# Editing a nanobody against a Clp protease ATP-binding subunit

The target is the ATP-dependent Clp protease ATP-binding subunit from Gammaproteobacteria, possibly just one domain of it.

Target sequence: MKTVLIIKGLRQKYEAHHDVRYTNKAIQAAVDLSVKYITDRHLPDKAIDVIDEAGAKTRLIAPSKRKKTINVSDIESVVAKIARIPEKNGF

Starting nanobody, numbered sequentially along the chain: QVQLQESGGGLVQAGGSLRLSCAASGQTSSIDIMGWFRQAPGKEREFVALIYLSKGKTYYADSVQGRFTISRDNAETTVYLQMNSLKPEDTAVYYCAAARPSDYNSDDLFKYWGQGTQVTVSS

Structure prediction before any mutation:
Amino acid sequence: MKTVLIIKGLRQKYEAHHDVRYTNKAIQAAVDLSVKYITDRHLPDKAIDVIDEAGAKTRLIAPSKRKKTINVSDIESVVAKIARIPEKNGF
Amino acid sequence: QVQLQESGGGLVQAGGSLRLSCAASGQTSSIDIMGWFRQAPGKEREFVALIYLSKGKTYYADSVQGRFTISRDNAETTVYLQMNSLKPEDTAVYYCAAARPSDYNSDDLFKYWGQGTQVTVSS
Repeated sequence: MKTVLIIKGLRQKYEAHHDVRYTNKAIQAAVDLSVKYITDRHLPDKAIDVIDEAGAKTRLIAPSKRKKTINVSDIESVVAKIARIPEKNGF
Repeated sequence: QVQLQESGGGLVQAGGSLRLSCAASGQTSSIDIMGWFRQAPGKEREFVALIYLSKGKTYYADSVQGRFTISRDNAETTVYLQMNSLKPEDTAVYYCAAARPSDYNSDDLFKYWGQGTQVTVSS
């Protein structure tokens, strides 16, 4: 819970930087999944890294097709990549 | 067992400055992260700033970036919050918080909290 408050305070920086919005559930997932699956990094850094990477991925998409909202599935994809979890299996 | 004691709160006019202090006592060698949160009446407690004591890395909430500076005393487990260009919106009880390396993978990172110090910014 308290780590989520840190991410909430930083969220607008990443939303403005990446031109996206994060759902509340995506913010919570970044904390929860990084705690569970990213064991070679530490809070709060690992949750912040997940948020940043999820937003940054939108820059790889043409502006006309770029999604504006980062949801739980986007967070899951980033965490799976960092933790080397096969994406076919999901969470 | 870690105890945190905030000081430096008070009443200040908009545009003014205050410096908060938080002294940790007890088993302080186990503390690696310290930070500040605040809570205005009727609002949810919100993050203000934090610092890693070992490496000095800092994070700031967007609402205070560029106006507030968190720093530490290398000789003691004490952190400071220099608050400049204060606004009425900064009025809140400010809480010091601390975390140990053993808490790094807990989603409730900060286990130790001070009693809080009131900051009131008048227009």

All structures and outcomes here are computed, so experiments could tell a different story.

## CDR2 and the target's Asp45

The first candidate, Y52F+Y59V+N105D, ranks far lower than the starting design. The binder's Tyr52 and Tyr59, both in CDR2, hydrogen-bond to the target's Asp45, which neither replacement can do. In CDR3, Asn105 had bonded to the target's Lys46. The candidate has no reliable pose, so its new contacts are unknown, and the start remains the running best.

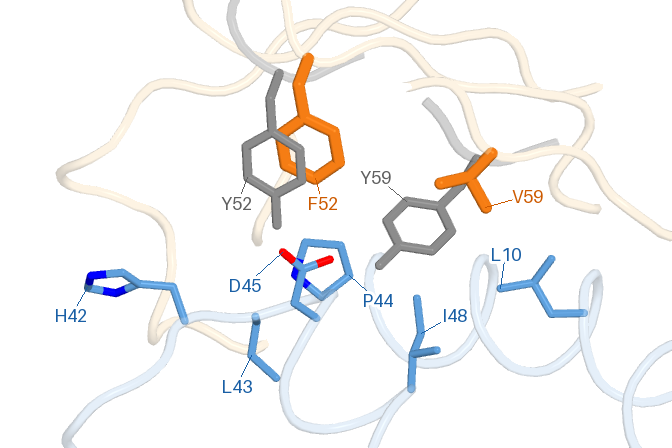
Y52F and Y59V near the target's Pro44, Asp45 and Ile48, with old side chains gray, new ones orange and target residues blue. Here and below, any dashes link polar atoms that lie close in one sampled model; the discussion ignores those that don't recur across predictions.

L50F+Y52W is predicted to destabilize the complex severely. The binder's Leu50 rests against the target's Ile6, while Tyr52 lies on Pro44 and also bonds to the Leu43 backbone. Two larger rings may crowd this area, though no clear pose emerges to confirm it.

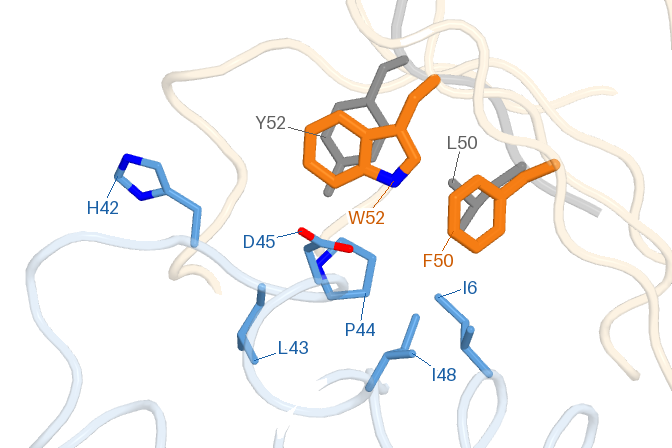
L50F and Y52W with the target's Ile6, Pro44 and Asp45.

Y59H+S106R+L109Q brings a predicted loss. Histidine is shorter than Tyr59 and may not reach the target's Asp45. In CDR3, arginine replaces a serine that grazes the target's Thr3, Val35 and Leu43, and polar glutamine replaces a leucine touching Leu43. The binder's placement becomes uncertain.

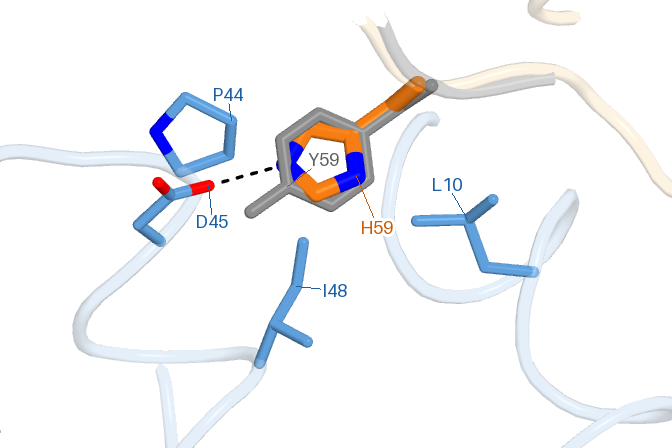
Y59H beside the target's Leu10, Asp45 and Ile48.

With Y59K+F110N, computed binding drops sharply. Lysine could in principle pair with the target's Asp45, but it lacks the ring that Tyr59 lays against Ile48. The binder's Phe110 also gives up a hydrophobic side chain that covered the target's Ile6. Either edit could explain the unsettled pose.

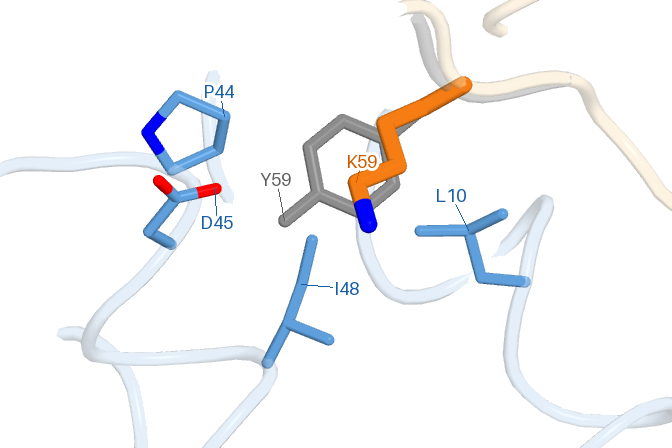
Y59K, overlaid on the earlier pose, near the target's Asp45 and Ile48.

## CDR3 and the target's Leu43

Y52L+D103P+L109V ranks much lower, with no dependable pose. Leucine cannot make Tyr52's hydrogen bonds, and valine shortens the side chain reaching the target's Leu43. The binder's Asp103 has no steady target contact, although proline there could reshape CDR3.

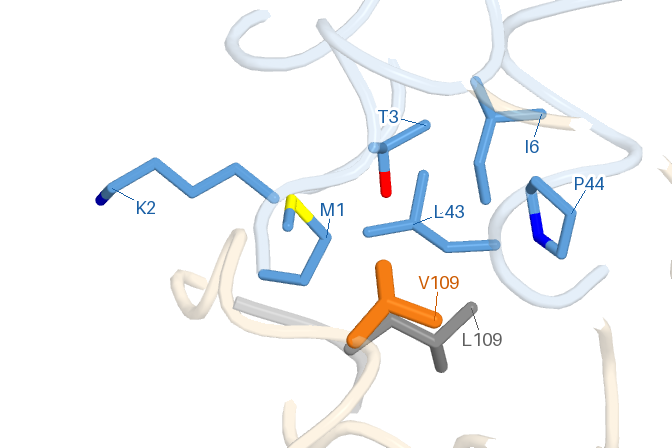
L109V among the target's Thr3, Ile6, Leu43 and Pro44.

Y52I+Y104V is a large predicted loss. The binder's Tyr104 leans on the target's His42 and makes a backbone-to-backbone hydrogen bond with Leu43. Valine could keep such a bond, but isoleucine cannot replace Tyr52's hydroxyl. The model leaves the new arrangement unresolved.

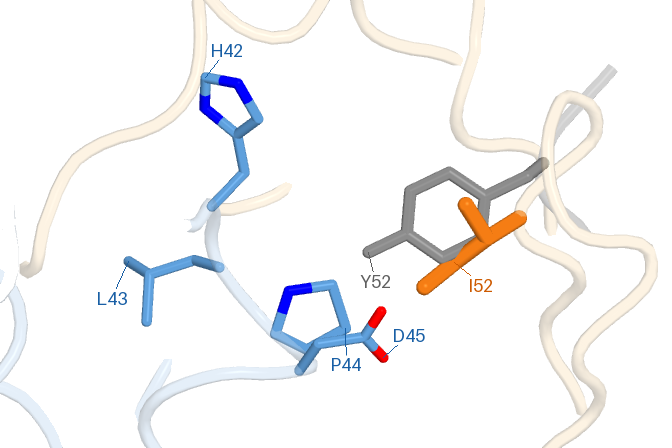
Y52I facing the target's Leu43, Pro44 and Asp45.

For S106K+D107V+L109Y, computed binding goes down steeply. The binder's Asp107 bonds through its backbone to the target's Met1 and Thr3, but sits near the like-charged Asp32. Valine removes that charge, yet any benefit is hidden, perhaps because lysine and tyrosine are too bulky beside the target's Leu43. No trustworthy pose results.

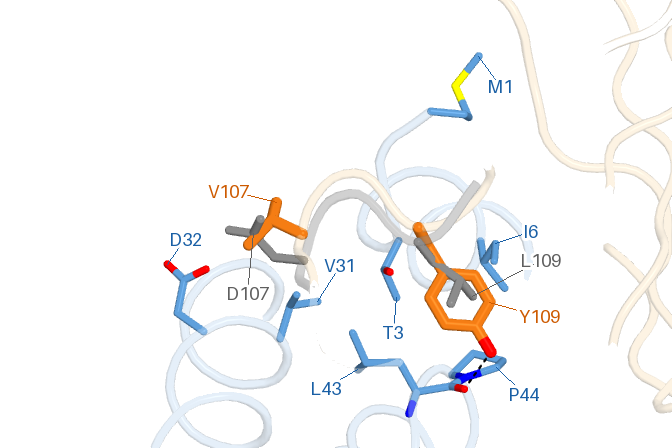
D107V and L109Y near the target's Met1, Thr3, Asp32 and Leu43.

Y52F+Y59S+L109D is predicted to destabilize the complex greatly and cannot be placed with confidence. It removes both binder tyrosines that bond to the target's Asp45 and puts a charge where Leu109 met the target's Leu43. Burying a carboxylate against a hydrocarbon side chain is usually costly.

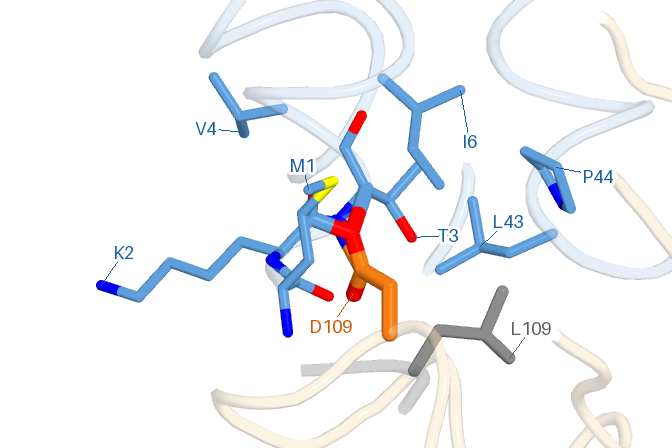
L109D with the target's Ile6, Leu43 and Pro44.

Y59F+S106E+L109F also ranks far lower. Phenylalanine keeps Tyr59's ring but loses the hydroxyl that can bond to the target's Asp45. The CDR3 edits add charge and bulk near the target's Val35 and Leu43. Without a firm pose, these possible costs cannot be separated.

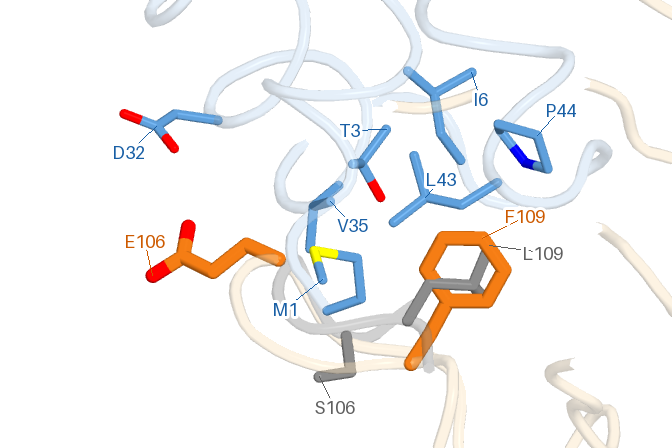
L109F and S106E near the target's Asp32, Val35 and Leu43.

## Both loops along the target's His42 to Lys46

L50T+Y52H+D108Q gives a heavy predicted loss and an uncertain pose. Threonine offers the target's Ile6 less hydrophobic surface than Leu50 did, and histidine has less reach than Tyr52. Neutral glutamine cannot keep the salt bridge between the binder's Asp108 and the target's Lys2.

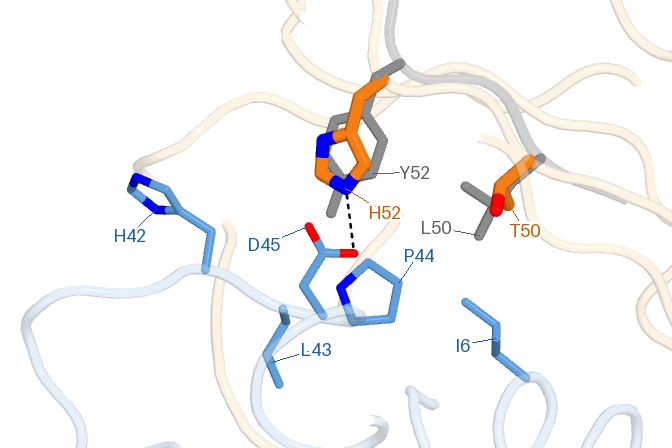
L50T and Y52H beside the target's Ile6, Leu43 and Asp45.

Computed binding falls a long way with K57R+Y59L+N105W. Arginine could preserve the salt bridge from CDR2's Lys57 to the target's Asp45. However, leucine cannot make Tyr59's hydrogen bond, and tryptophan is a bulky substitute for Asn105 beside the target's Lys46. No convincing pose is found.

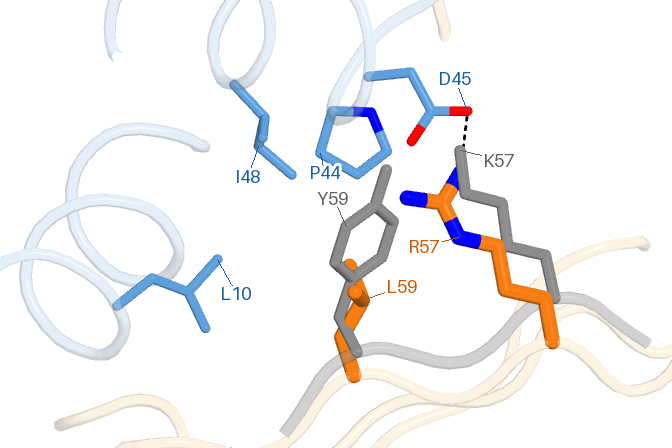
K57R and Y59L near the target's Asp45 and Ile48.

K57N+Y104Q+N105E ranks lower. The binder loses a positive charge facing the target's Asp45 and a ring against His42. Glutamate might pair with the target's Lys46, but the pose is too doubtful to tell.

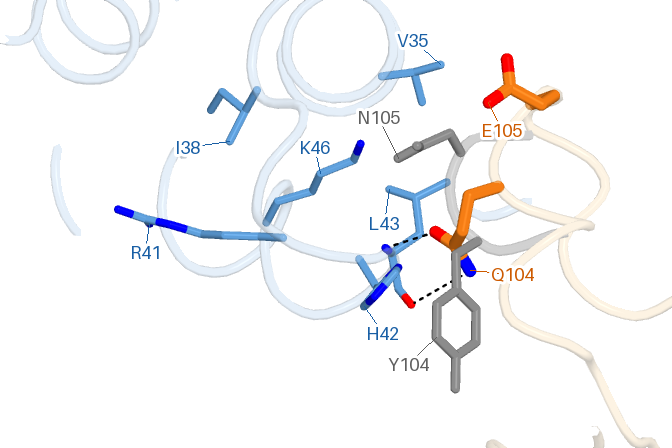
Y104Q and N105E with the target's His42, Leu43 and Lys46.

L50D+Y104L is predicted to destabilize the complex substantially. Aspartate brings a charge to the binder's hydrophobic contact with the target's Ile6, while leucine replaces the ring against His42. The charge seems the likelier problem, though the new contacts are undefined.

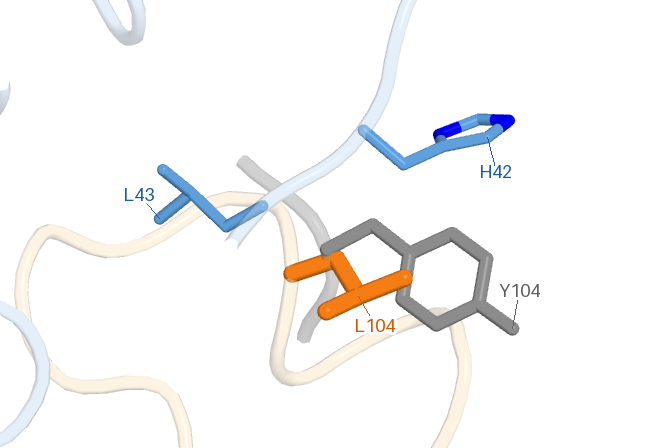
Y104L, overlaid on the earlier pose, beside the target's His42 and Leu43.

Y52R+Y104L+S106P is a large predicted gain and becomes the running best. The binder's Arg52 keeps the hydrogen bond to the target's Leu43 backbone and forms a salt bridge with Asp45, while Lys55 and Lys57 lose their bridges to that residue. Long, charged and rich in hydrogen-bond donors, arginine seems well suited to a carbonyl and a carboxylate lying close together.

In CDR3, Pro106 nestles against the target's Val35 and Leu43 and engages Thr3 through backbone hydrogen bonding, possibly stiffening the loop in a useful shape. Leu104 still touches the target's His42 but loses the backbone bond to Leu43. Its presence here suggests that L50D was the previous candidate's main trouble.

Elsewhere, the binder's Ile33 meets the target's Pro44, Asp108 and Leu109 bond to the Met1 backbone, and Asn105 lets go of Lys46. The three edits share the credit, since none is tested alone.

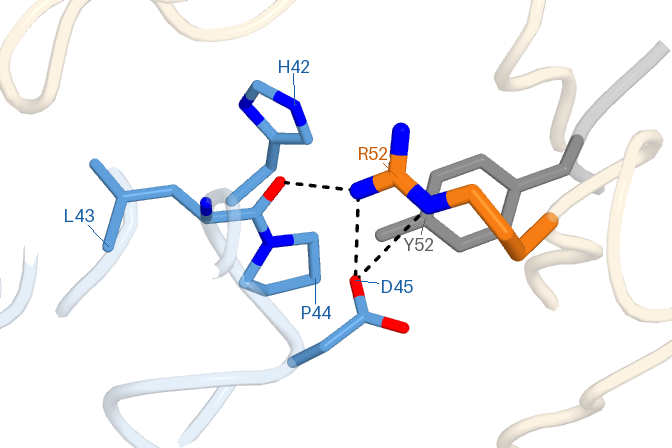
Y52R with the target's His42, Leu43, Pro44 and Asp45.

## The surface around the target's Ile6 and Pro44

With L50I+L104I, computed binding goes up, and both edits join the running best. The binder's Leu50 had shifted to the target's Pro44, whereas Ile50 contacts Ile6. Ile104 leaves the target's His42 and only brushes Leu43, while the binder's Leu109 gains contact with Thr3. A snugger hydrophobic fit may be responsible, but the contacts do not show which edit matters.

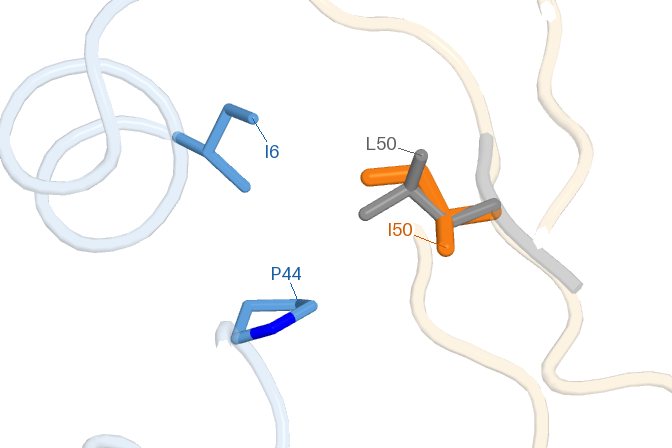
L50I near the target's Ile6 and Pro44.

I50V+P106R ranks far below this running best and has no settled pose. Valine trims the side chain touching the target's Ile6. Arginine puts a long, charged group where compact Pro106 met the target's Val35 and Leu43, and may also loosen the loop.

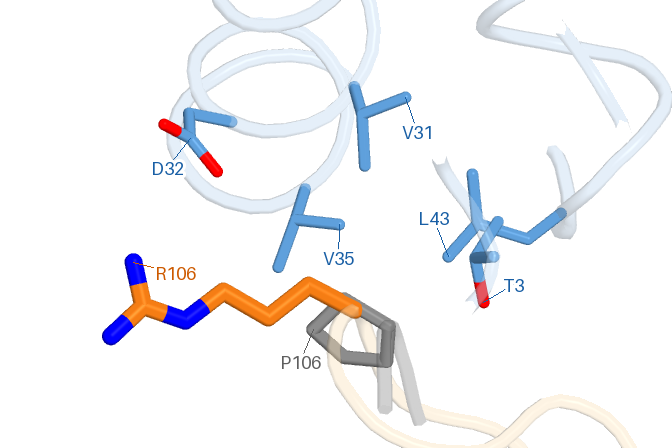
P106R among the target's Thr3, Val35 and Leu43.

R52W+D108L+L109A produces a steep predicted loss. Tryptophan cannot form Arg52's salt bridge, and alanine removes most of Leu109, which now touches the target's Thr3, Ile6, Leu43 and Pro44. The binder's Asp108 only skims the target's Met1, so it probably matters less. The pose is unreliable.

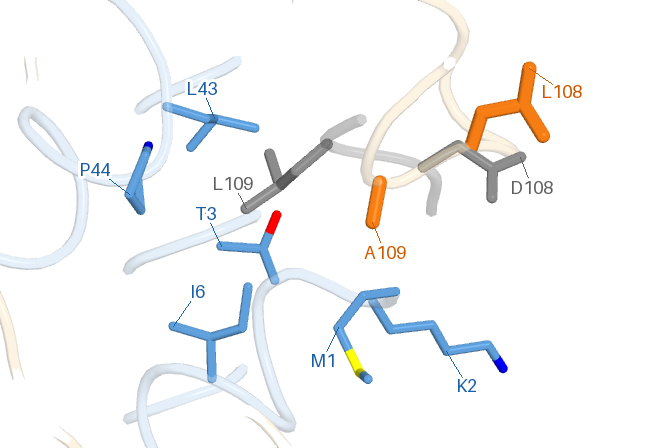
D108L and L109A, overlaid on the earlier pose, near the target's Met1, Ile6 and Leu43.

R52H+P101N+D107Y is predicted to destabilize the complex strongly, leaving its geometry unclear. Short and mostly neutral, histidine is a poor stand-in for arginine at the target's Asp45. CDR3 also loses Pro101, which rests on the target's His42, and gains a ring where Asp107 lightly touched Met1 and Lys2.

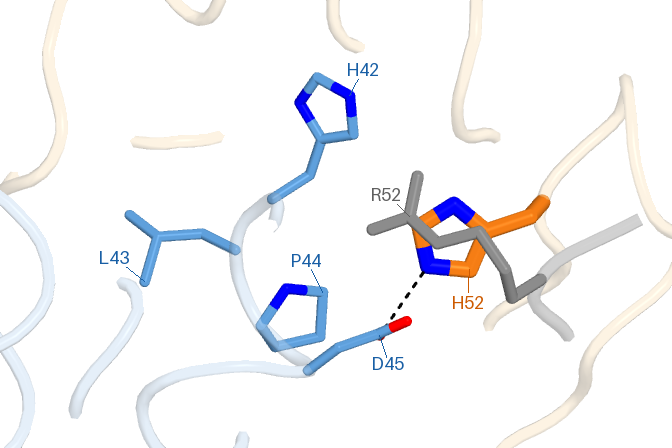
R52H facing the target's Leu43 and Asp45.

R52S+Y59I+D107F sends computed binding far down, again without a credible pose. Serine probably cannot reach the target's Asp45, and isoleucine cannot hydrogen-bond to it as Tyr59 does while lying against Leu10 and Ile48. The effect of phenylalanine at the binder's lightly engaged position 107 is unknown.

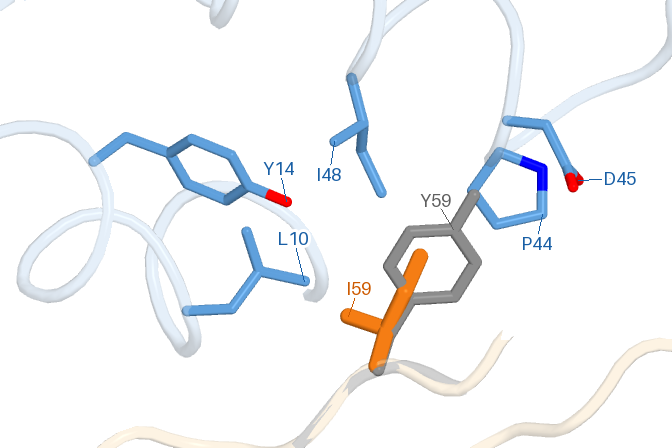
Y59I, overlaid on the earlier pose, with the target's Leu10, Asp45 and Ile48.

## The whole interface

The best design overall carries L50I+Y52R+Y104I+S106P. It ranks far higher than the start and has a confidently predicted interface.

Final sequence: QVQLQESGGGLVQAGGSLRLSCAASGQTSSIDIMGWFRQAPGKEREFVAIIRLSKGKTYYADSVQGRFTISRDNAETTVYLQMNSLKPEDTAVYYCAAARPSDINPDDLFKYWGQGTQVTVSS

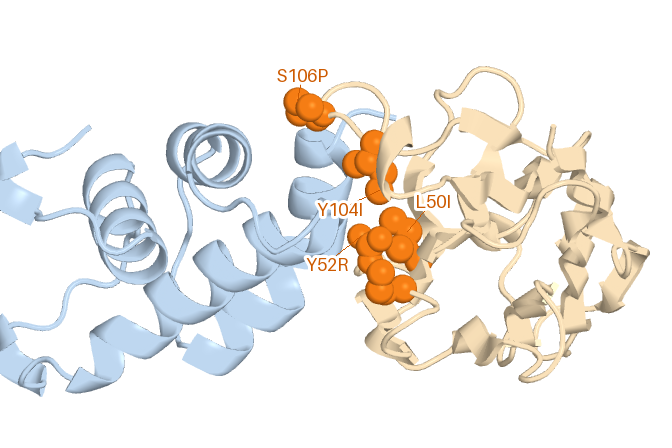
The final complex, with the target pale blue, the binder pale orange and side chains that differ from the start as orange spheres.

The predictions favor a binder that meets the target's Asp45 with long hydrogen-bond donors: arginine at 52, which also reaches the Leu43 backbone, and tyrosine at 59. They favor hydrophobic cover for the target's Ile6, Leu10, Val35, Leu43 and Pro44, supplied by Ile50, Pro106, Leu109, CDR1's Ile33 and the framework's Phe37 and Phe47. Backbone hydrogen bonds to the target's Met1, Thr3 and Gly9, from the binder's Leu109, Pro106 and Asp62 respectively, complete the fit. Position 104 can do without an aromatic ring.

The predictions argue against replacing Tyr59 or Leu109, short or hydrophobic residues at 52, polar or aromatic ones at 50, and long, charged ones at 106. Every candidate combines several edits, so these are patterns across candidates rather than proven effects of single residues.